How does a binder grip a surface made of helices and loops, where long charged side chains lie among small nonpolar patches and exposed backbone? Its polar groups must replace the water they displace, and its hydrocarbon must fit shallow contours. Here the target is an antibiotic biosynthesis monooxygenase from a Gammaproteobacteria bacterium, and the binder is a nanobody. All structures and binding outcomes below are computed, not measured.

Target sequence: MIALLAKMSVVEGREAEFEAVMGELIASVRANEPGNKLYTLVKNDSGYTVMELYENQEALVAHGQSEHFRAAGPKFAGLLAGRPELQQFEVVA

Starting nanobody: QVQLQESGGGLVQAGGSLRLSCAVSGITFSKAEIYWYRQAPGKQRELVAIINSDGDTGYADSAKGRFTISRDNTKNTVYLQMDNLKPEDTAVYYCNAYINYRDYWGQGTQVTVSS

Backbone model:
Amino acid sequence: MIALLAKMSVVEGREAEFEAVMGELIASVRANEPGNKLYTLVKNDSGYTVMELYENQEALVAHGQSEHFRAAGPKFAGLLAGRPELQQFEVVA
Amino acid sequence: QVQLQESGGGLVQAGGSLRLSCAVSGITFSKAEIYWYRQAPGKQRELVAIINSDGDTGYADSAKGRFTISRDNTKNTVYLQMDNLKPEDTAVYYCNAYINYRDYWGQGTQVTVSS
């Protein structure tokens, strides 16, 4: 099982729009990716993070290649200040 | 090794046009998503335009109707056509390529729009 943390750099003042676009993507992941076990947006004082869990590498590849993921990218124009900072983990317990 | 090289920046008068290029090597370019960012002095970096591997595009509100992103997969190059330029478009423009959960950055090209 593979875990990811994606730290999102959101443009100040565009948080509500970012959450709306992200919510649409989350719904599509949950509906269309049986190999994804968690896909959720969280936040704290440091900003937004997407927490993700995948059964295996094949599920992670399927996520990155999905039509709903590719279609989401353009919708973030003007909402992100930089690329997501990704950390990948092996699930040990 | 992956390399991104921006070009086409410079000084232009307000109302003018520039075309930025980003030449990409060391990756399967046709599968990469390409992004243009800009950063003005003292401001947060912002995403200006996106082109995904299917050729779908997205633009920041500040760029819509004036900027056009395009890609040429035979030349491994992405373009940003910038028309009707304004002084507030003055910034360093960065190309970013995203593929296989990795992103790569160019060093940037300066665009300066005089009034």

Numbering is sequential along each chain, with no antibody scheme. Edits are always in the binder, and each mutant is compared with the parent, the best design so far.

## Y59M + Y101L

Predicted binding is improved with Y59M + Y101L. In CDR2, either residue at 59 only grazes target A77. In CDR3, Y101 lies against target L60 and L86 and hydrogen-bonds to the backbone of L60 and G64, whereas leucine keeps just the L60 packing. These contacts do not explain the gain, and neither edit is tested alone. This mutant becomes the parent.

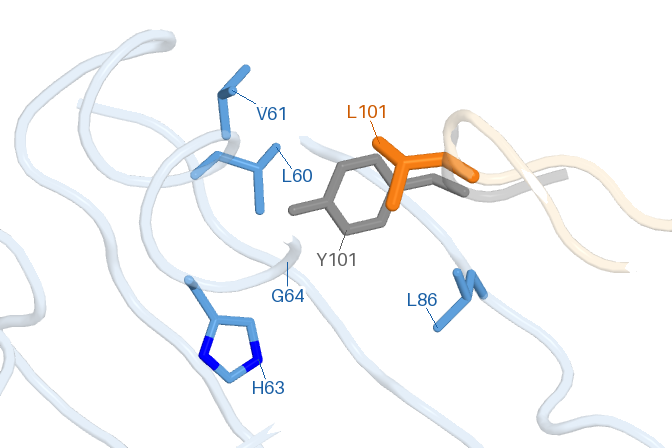
Y101L near target L60, G64 and L86, with the old side chain gray, the new one orange and target residues blue. Here and below, any dashes link polar atoms that lie close in one sampled model; the text counts only contacts that most of the models share.

## N52D + T57I

N52D + T57I sharply reduces predicted binding, and no reliable pose emerges. Both sit in CDR2, where N52 hydrogen-bonds to the backbone of target R70 and T57 brushes target P74. Aspartate lacks the amide's hydrogen-bond donor, a possible cause, though T57I may contribute.

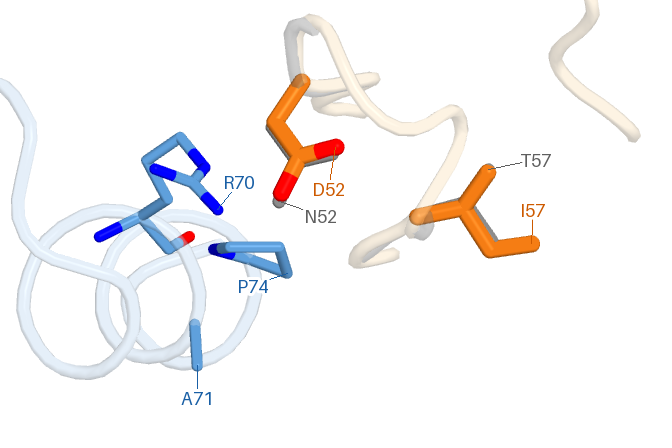
N52D + T57I laid onto the parent's pose, near target R70, A71 and P74.

## I50L

With I50L alone, predicted binding is greatly reduced and the binder cannot be placed with confidence. I50, in CDR2, rests on target G73 and P74, a helical surface where glycine lets a side chain approach closely. Leucine has the same atoms but branches farther out, so shape appears to matter as well as hydrophobicity.

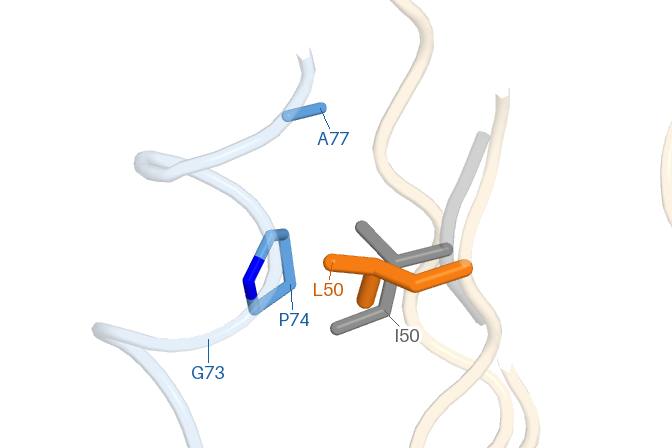
I50L beside target G73, P74 and A77.

## I50K + D56N

I50K + D56N also gives a large reduction in predicted binding, with the pose uncertain. D56 in CDR2 merely skims target P74. Lysine would bring a charge to the nonpolar patch at target G73 and P74, making it the likelier cause, though it is not isolated.

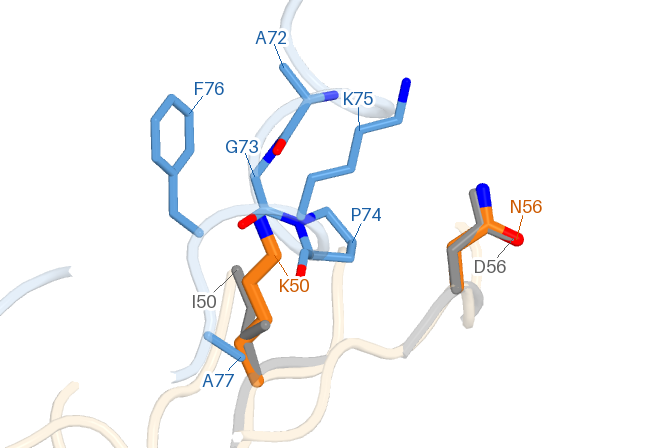
I50K + D56N laid onto the parent's pose, along target A72 to A77.

## D103W

For D103W, predicted binding is greatly improved. The CDR3 aspartate lies against target R83. Tryptophan keeps that contact, extends onto target P84 and hydrogen-bonds to its backbone. An indole offers a broad face for arginine and proline, plus an NH donor, which probably explains the gain. Binder Q44 also picks up target V11, while binder Y35 and N96 lose their hold on target R83. D103W is carried forward.

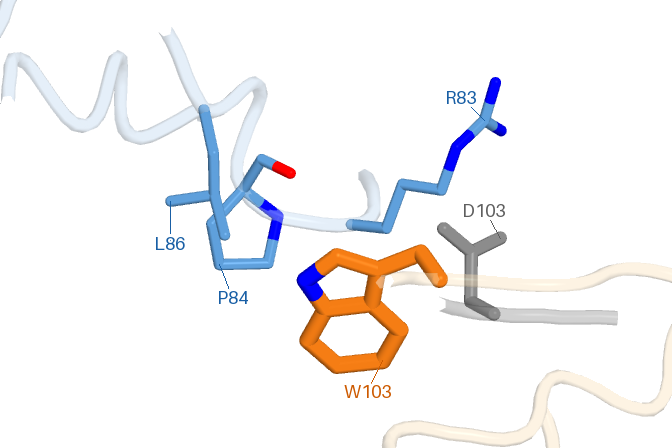
D103W beside target R83, P84 and L86.

## T57L + G58Y + M59W + W103Q

Predicted binding is much reduced by T57L + G58Y + M59W + W103Q. The binder adopts another pose, with Q103 touching target R30 and bonding to its backbone. The enlarged CDR2 residues give up their light contacts around target P74 and A77, and Y58 just reaches target A20. Losing the indole, crowding CDR2, or both could be responsible.

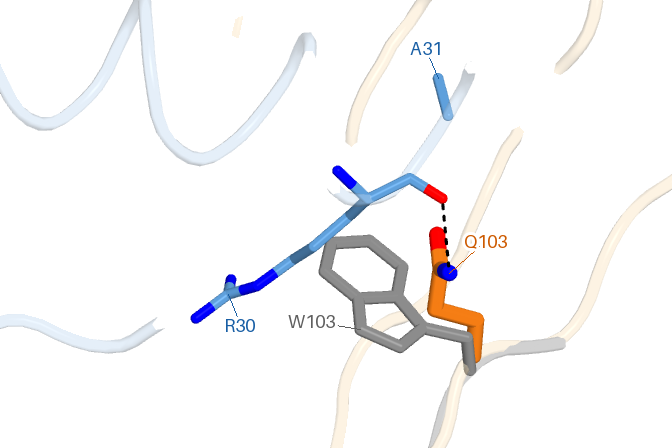
W103Q near target R30 and A31, with the parent laid onto the new pose.

## N52G + D54N + D56S + G58S

N52G + D54N + D56S + G58S strongly reduces predicted binding. The pose changes, and none of these CDR2 positions keeps a lasting contact. The parent holds target R70 through N52's backbone hydrogen bond and D54's salt bridge. Removing both plausibly frees the loop, although the serines may share the blame.

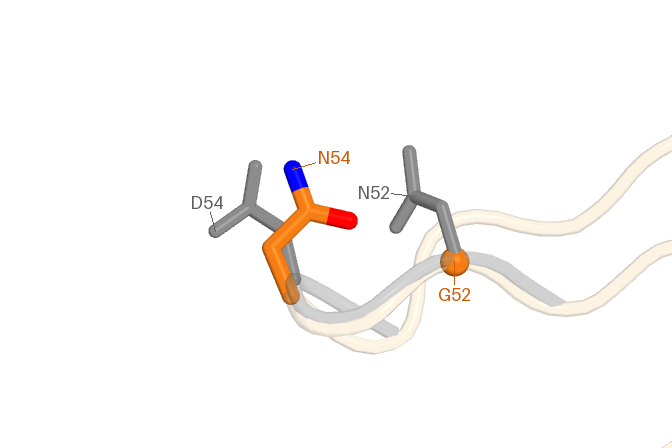
N52G and D54N, with the parent laid onto the new pose and no target residue close enough to draw.

## E33D + D56E + Y98G + L101W

E33D + D56E + Y98G + L101W improves predicted binding. Where L101 packs only against target L60, tryptophan spreads across target L60, H63, G64, F69 and L86. In the parent, CDR3's Y98 occupies F69, so glycine may make room for the indole.

In CDR1, residue 33 loses a faint contact with target R70, while the longer E56 skims target R70, A71 and P74. Binder Y35 regains target R83, though some framework contacts slip. The gain belongs to the edits as a group, and all four enter the parent.

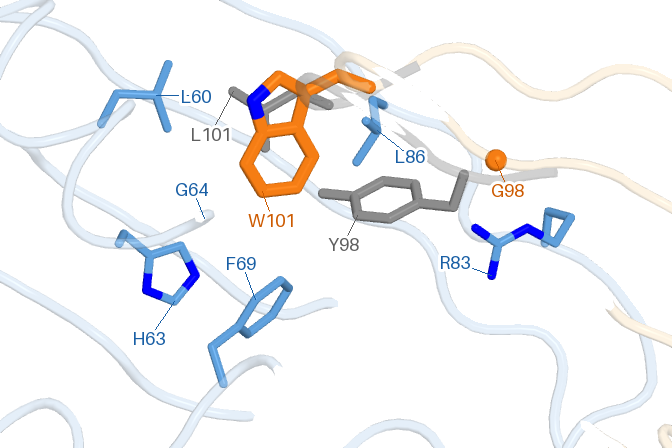
L101W and Y98G among target L60, H63, G64, F69, R83 and L86.

## Y35F + I50V + N52V + G98N

A large reduction in predicted binding follows Y35F + I50V + N52V + G98N. Without the hydroxyl, CDR1 residue 35 loses its hydrogen bond and packing with target R83. Binder N96 also releases R83, and N98 finds no stable partner. Both valines touch target P74, but V50 misses G73 and V52 lacks the bond to R70's backbone. Several losses coincide, so none can be singled out.

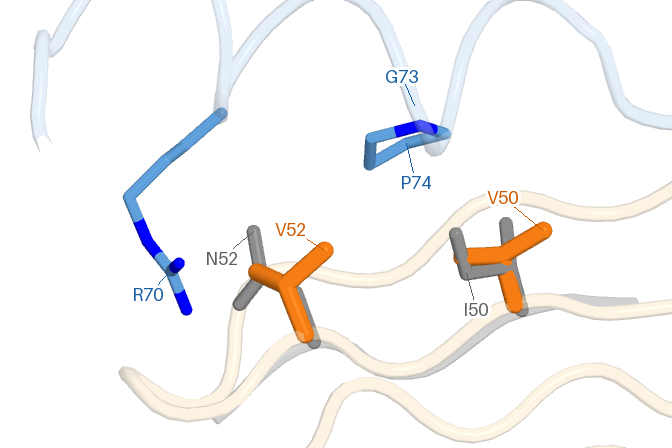
I50V and N52V near target R70, G73 and P74.

## W101T

W101T greatly reduces predicted binding. Of the target patch that tryptophan covers, threonine reaches only L86, and faintly. This single edit shows that the parent depends on W101, probably because its large rings bury so much nonpolar surface.

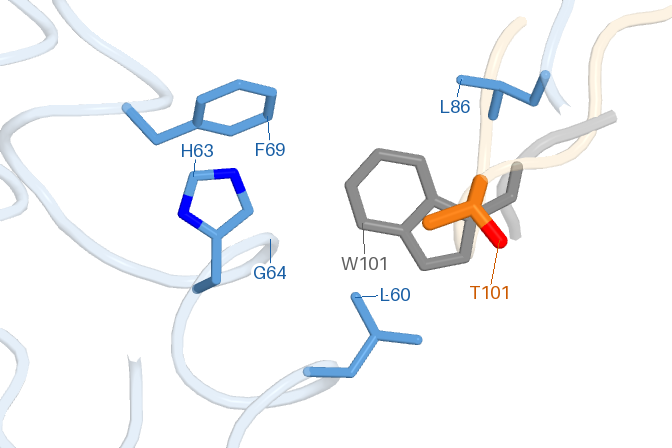
W101T facing target L60, H63, G64, F69 and L86.

## D33T

Predicted binding is reduced with D33T. Neither side chain touches the target consistently, yet nearby binder Y35 and Y37 lose contacts with target R83. The aspartate may act indirectly, by positioning its neighbours or by offering negative charge near the target's arginines.

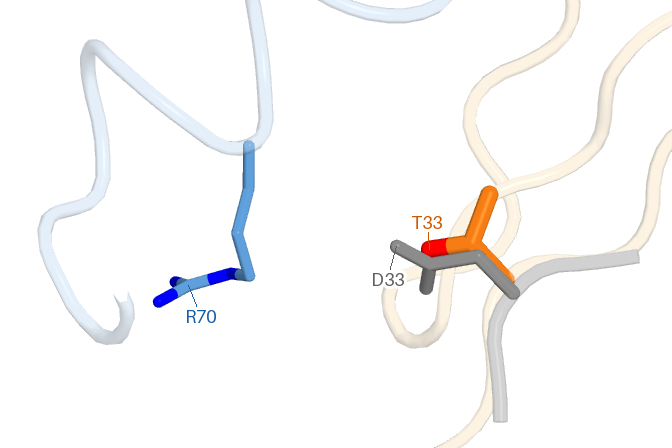
D33T near target R70.

## D33N + W101Y

With D33N + W101Y, predicted binding is strongly reduced. Residue 33 loses its charge and still has no steady partner. Y101 keeps target L60 and L86 but misses H63, G64 and F69, suggesting that one ring cannot span the patch. Hydrogen bonds from binder N96 to target R83 and from binder W103 to target P84 also disappear. Either edit may contribute.

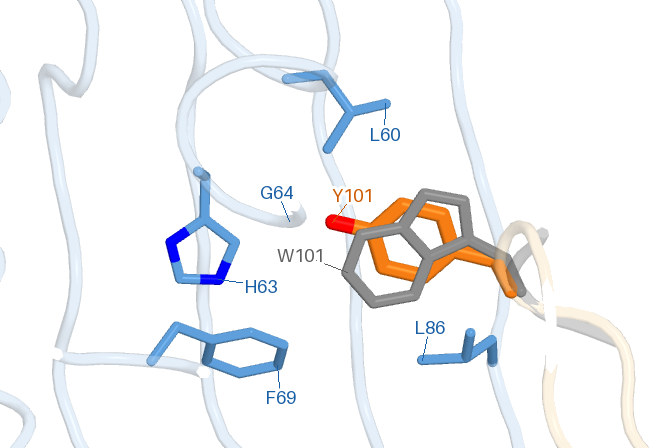
W101Y facing target L60, H63, G64, F69 and L86.

## Y35M + D54N + G58K + G98D

Y35M + D54N + G58K + G98D leaves predicted binding much reduced, with no dependable pose. The edits remove Y35's hydrogen bond to target R83 and D54's salt bridge to target R70. They also put charges where glycines lie close to target P74, A77 and R83. Any of these could matter.

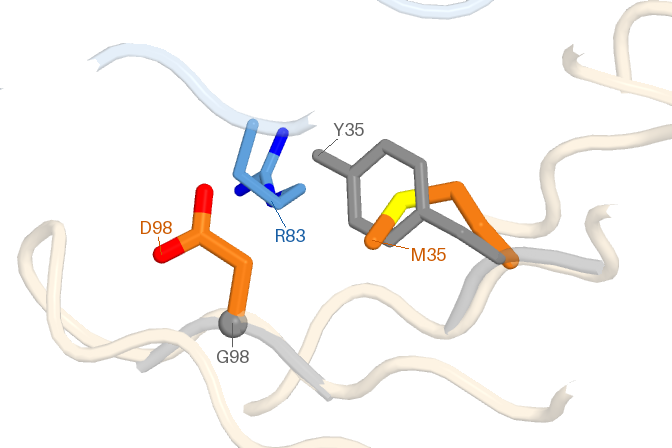
Y35M and G98D laid onto the parent's pose, near target R83.

## M59Y + G98Y + W101Y + W103D

Predicted binding is heavily reduced by M59Y + G98Y + W101Y + W103D, which restores four starting residues. Y59 grazes target P74 and A77, and Y98 leans on target R83. However, Y101 keeps only target L60, while D103 keeps only R83, giving up P84 and L86. The loss fits the earlier single edits at both tryptophan positions.

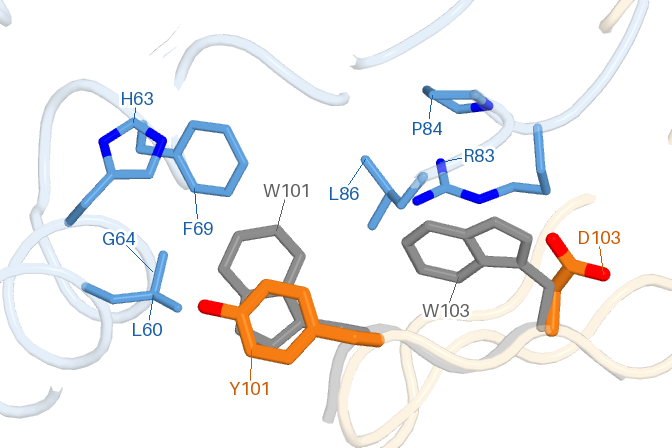
W101Y and W103D near target L60, F69, R83, P84 and L86.

## T57M

T57M leaves predicted binding essentially unchanged. Like threonine, methionine only brushes target P74, so its extra length seems to find little to bury. A salt bridge appears between binder D33 and target R70, without evident benefit. The parent keeps T57.

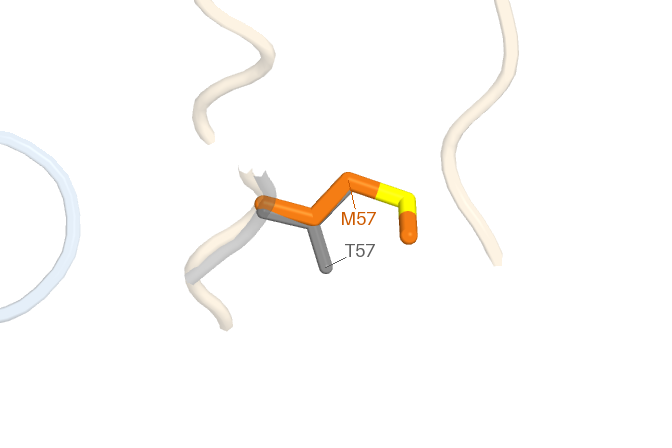
T57M, with no target residue close enough to draw.

## Y35K + N52E + D54G + N96G

For Y35K + N52E + D54G + N96G, predicted binding is greatly reduced and the placement is unreliable. The edits replace the parent's hydrogen-bonding partners for target R83 (Y35 and CDR3's N96) and its partners for target R70 (N52 and D54). Lysine may also repel R83. Their separate effects are unknown.

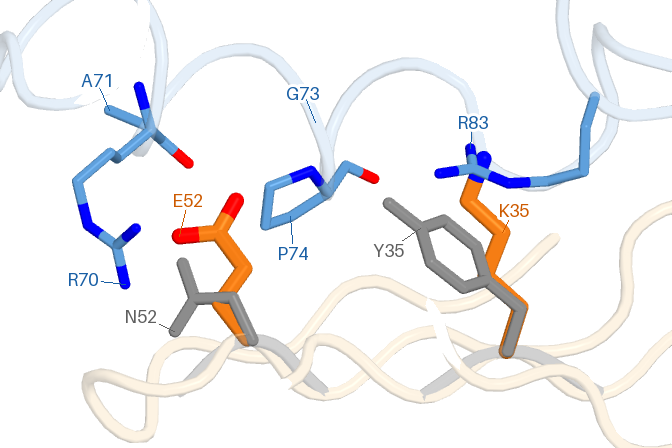
Y35K and N52E laid onto the parent's pose, near target R70, P74 and R83.

## What this target wants

The best design carries E33D + D56E + Y59M + Y98G + Y101W + D103W. Its predicted binding is greatly improved over the start, and its interface is modelled with confidence.

Best nanobody: QVQLQESGGGLVQAGGSLRLSCAVSGITFSKADIYWYRQAPGKQRELVAIINSDGETGMADSAKGRFTISRDNTKNTVYLQMDNLKPEDTAVYYCNAGINWRWYWGQGTQVTVSS

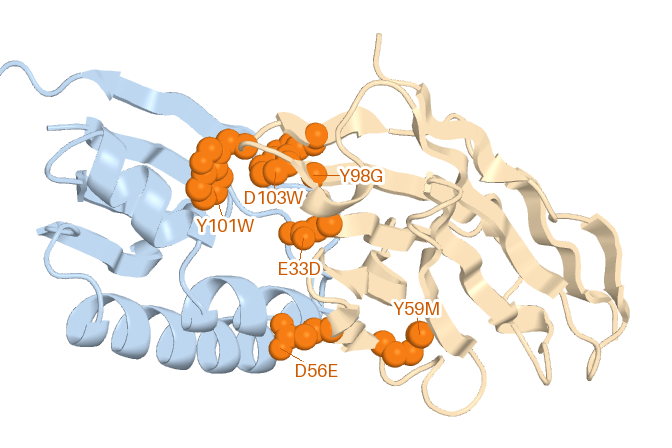
The whole complex, with the target pale blue, the binder pale orange and side chains that differ from the start as orange spheres.

The predictions favor two CDR3 tryptophans: W101 across target L60, H63, G64, F69 and L86, perhaps helped by a small residue at binder 98, and W103 along target R83, P84 and L86. They also favor binder I50 against target G73 and P74, and aspartate over threonine at binder 33.

Polar partners appear to suit the target's arginines: binder Y35 and N96 for R83, and binder N52 and D54 for R70. This evidence comes from combined edits. The framework contributes too, though it is never varied. Binder Y37, Q44, R45 and L47 bond to target loop backbone, binder W105 rests on target R83, and binder D61 pairs with target R14.

The predictions argue against shrinking either tryptophan, reshaping I50, or stripping the polar groups around the two arginines.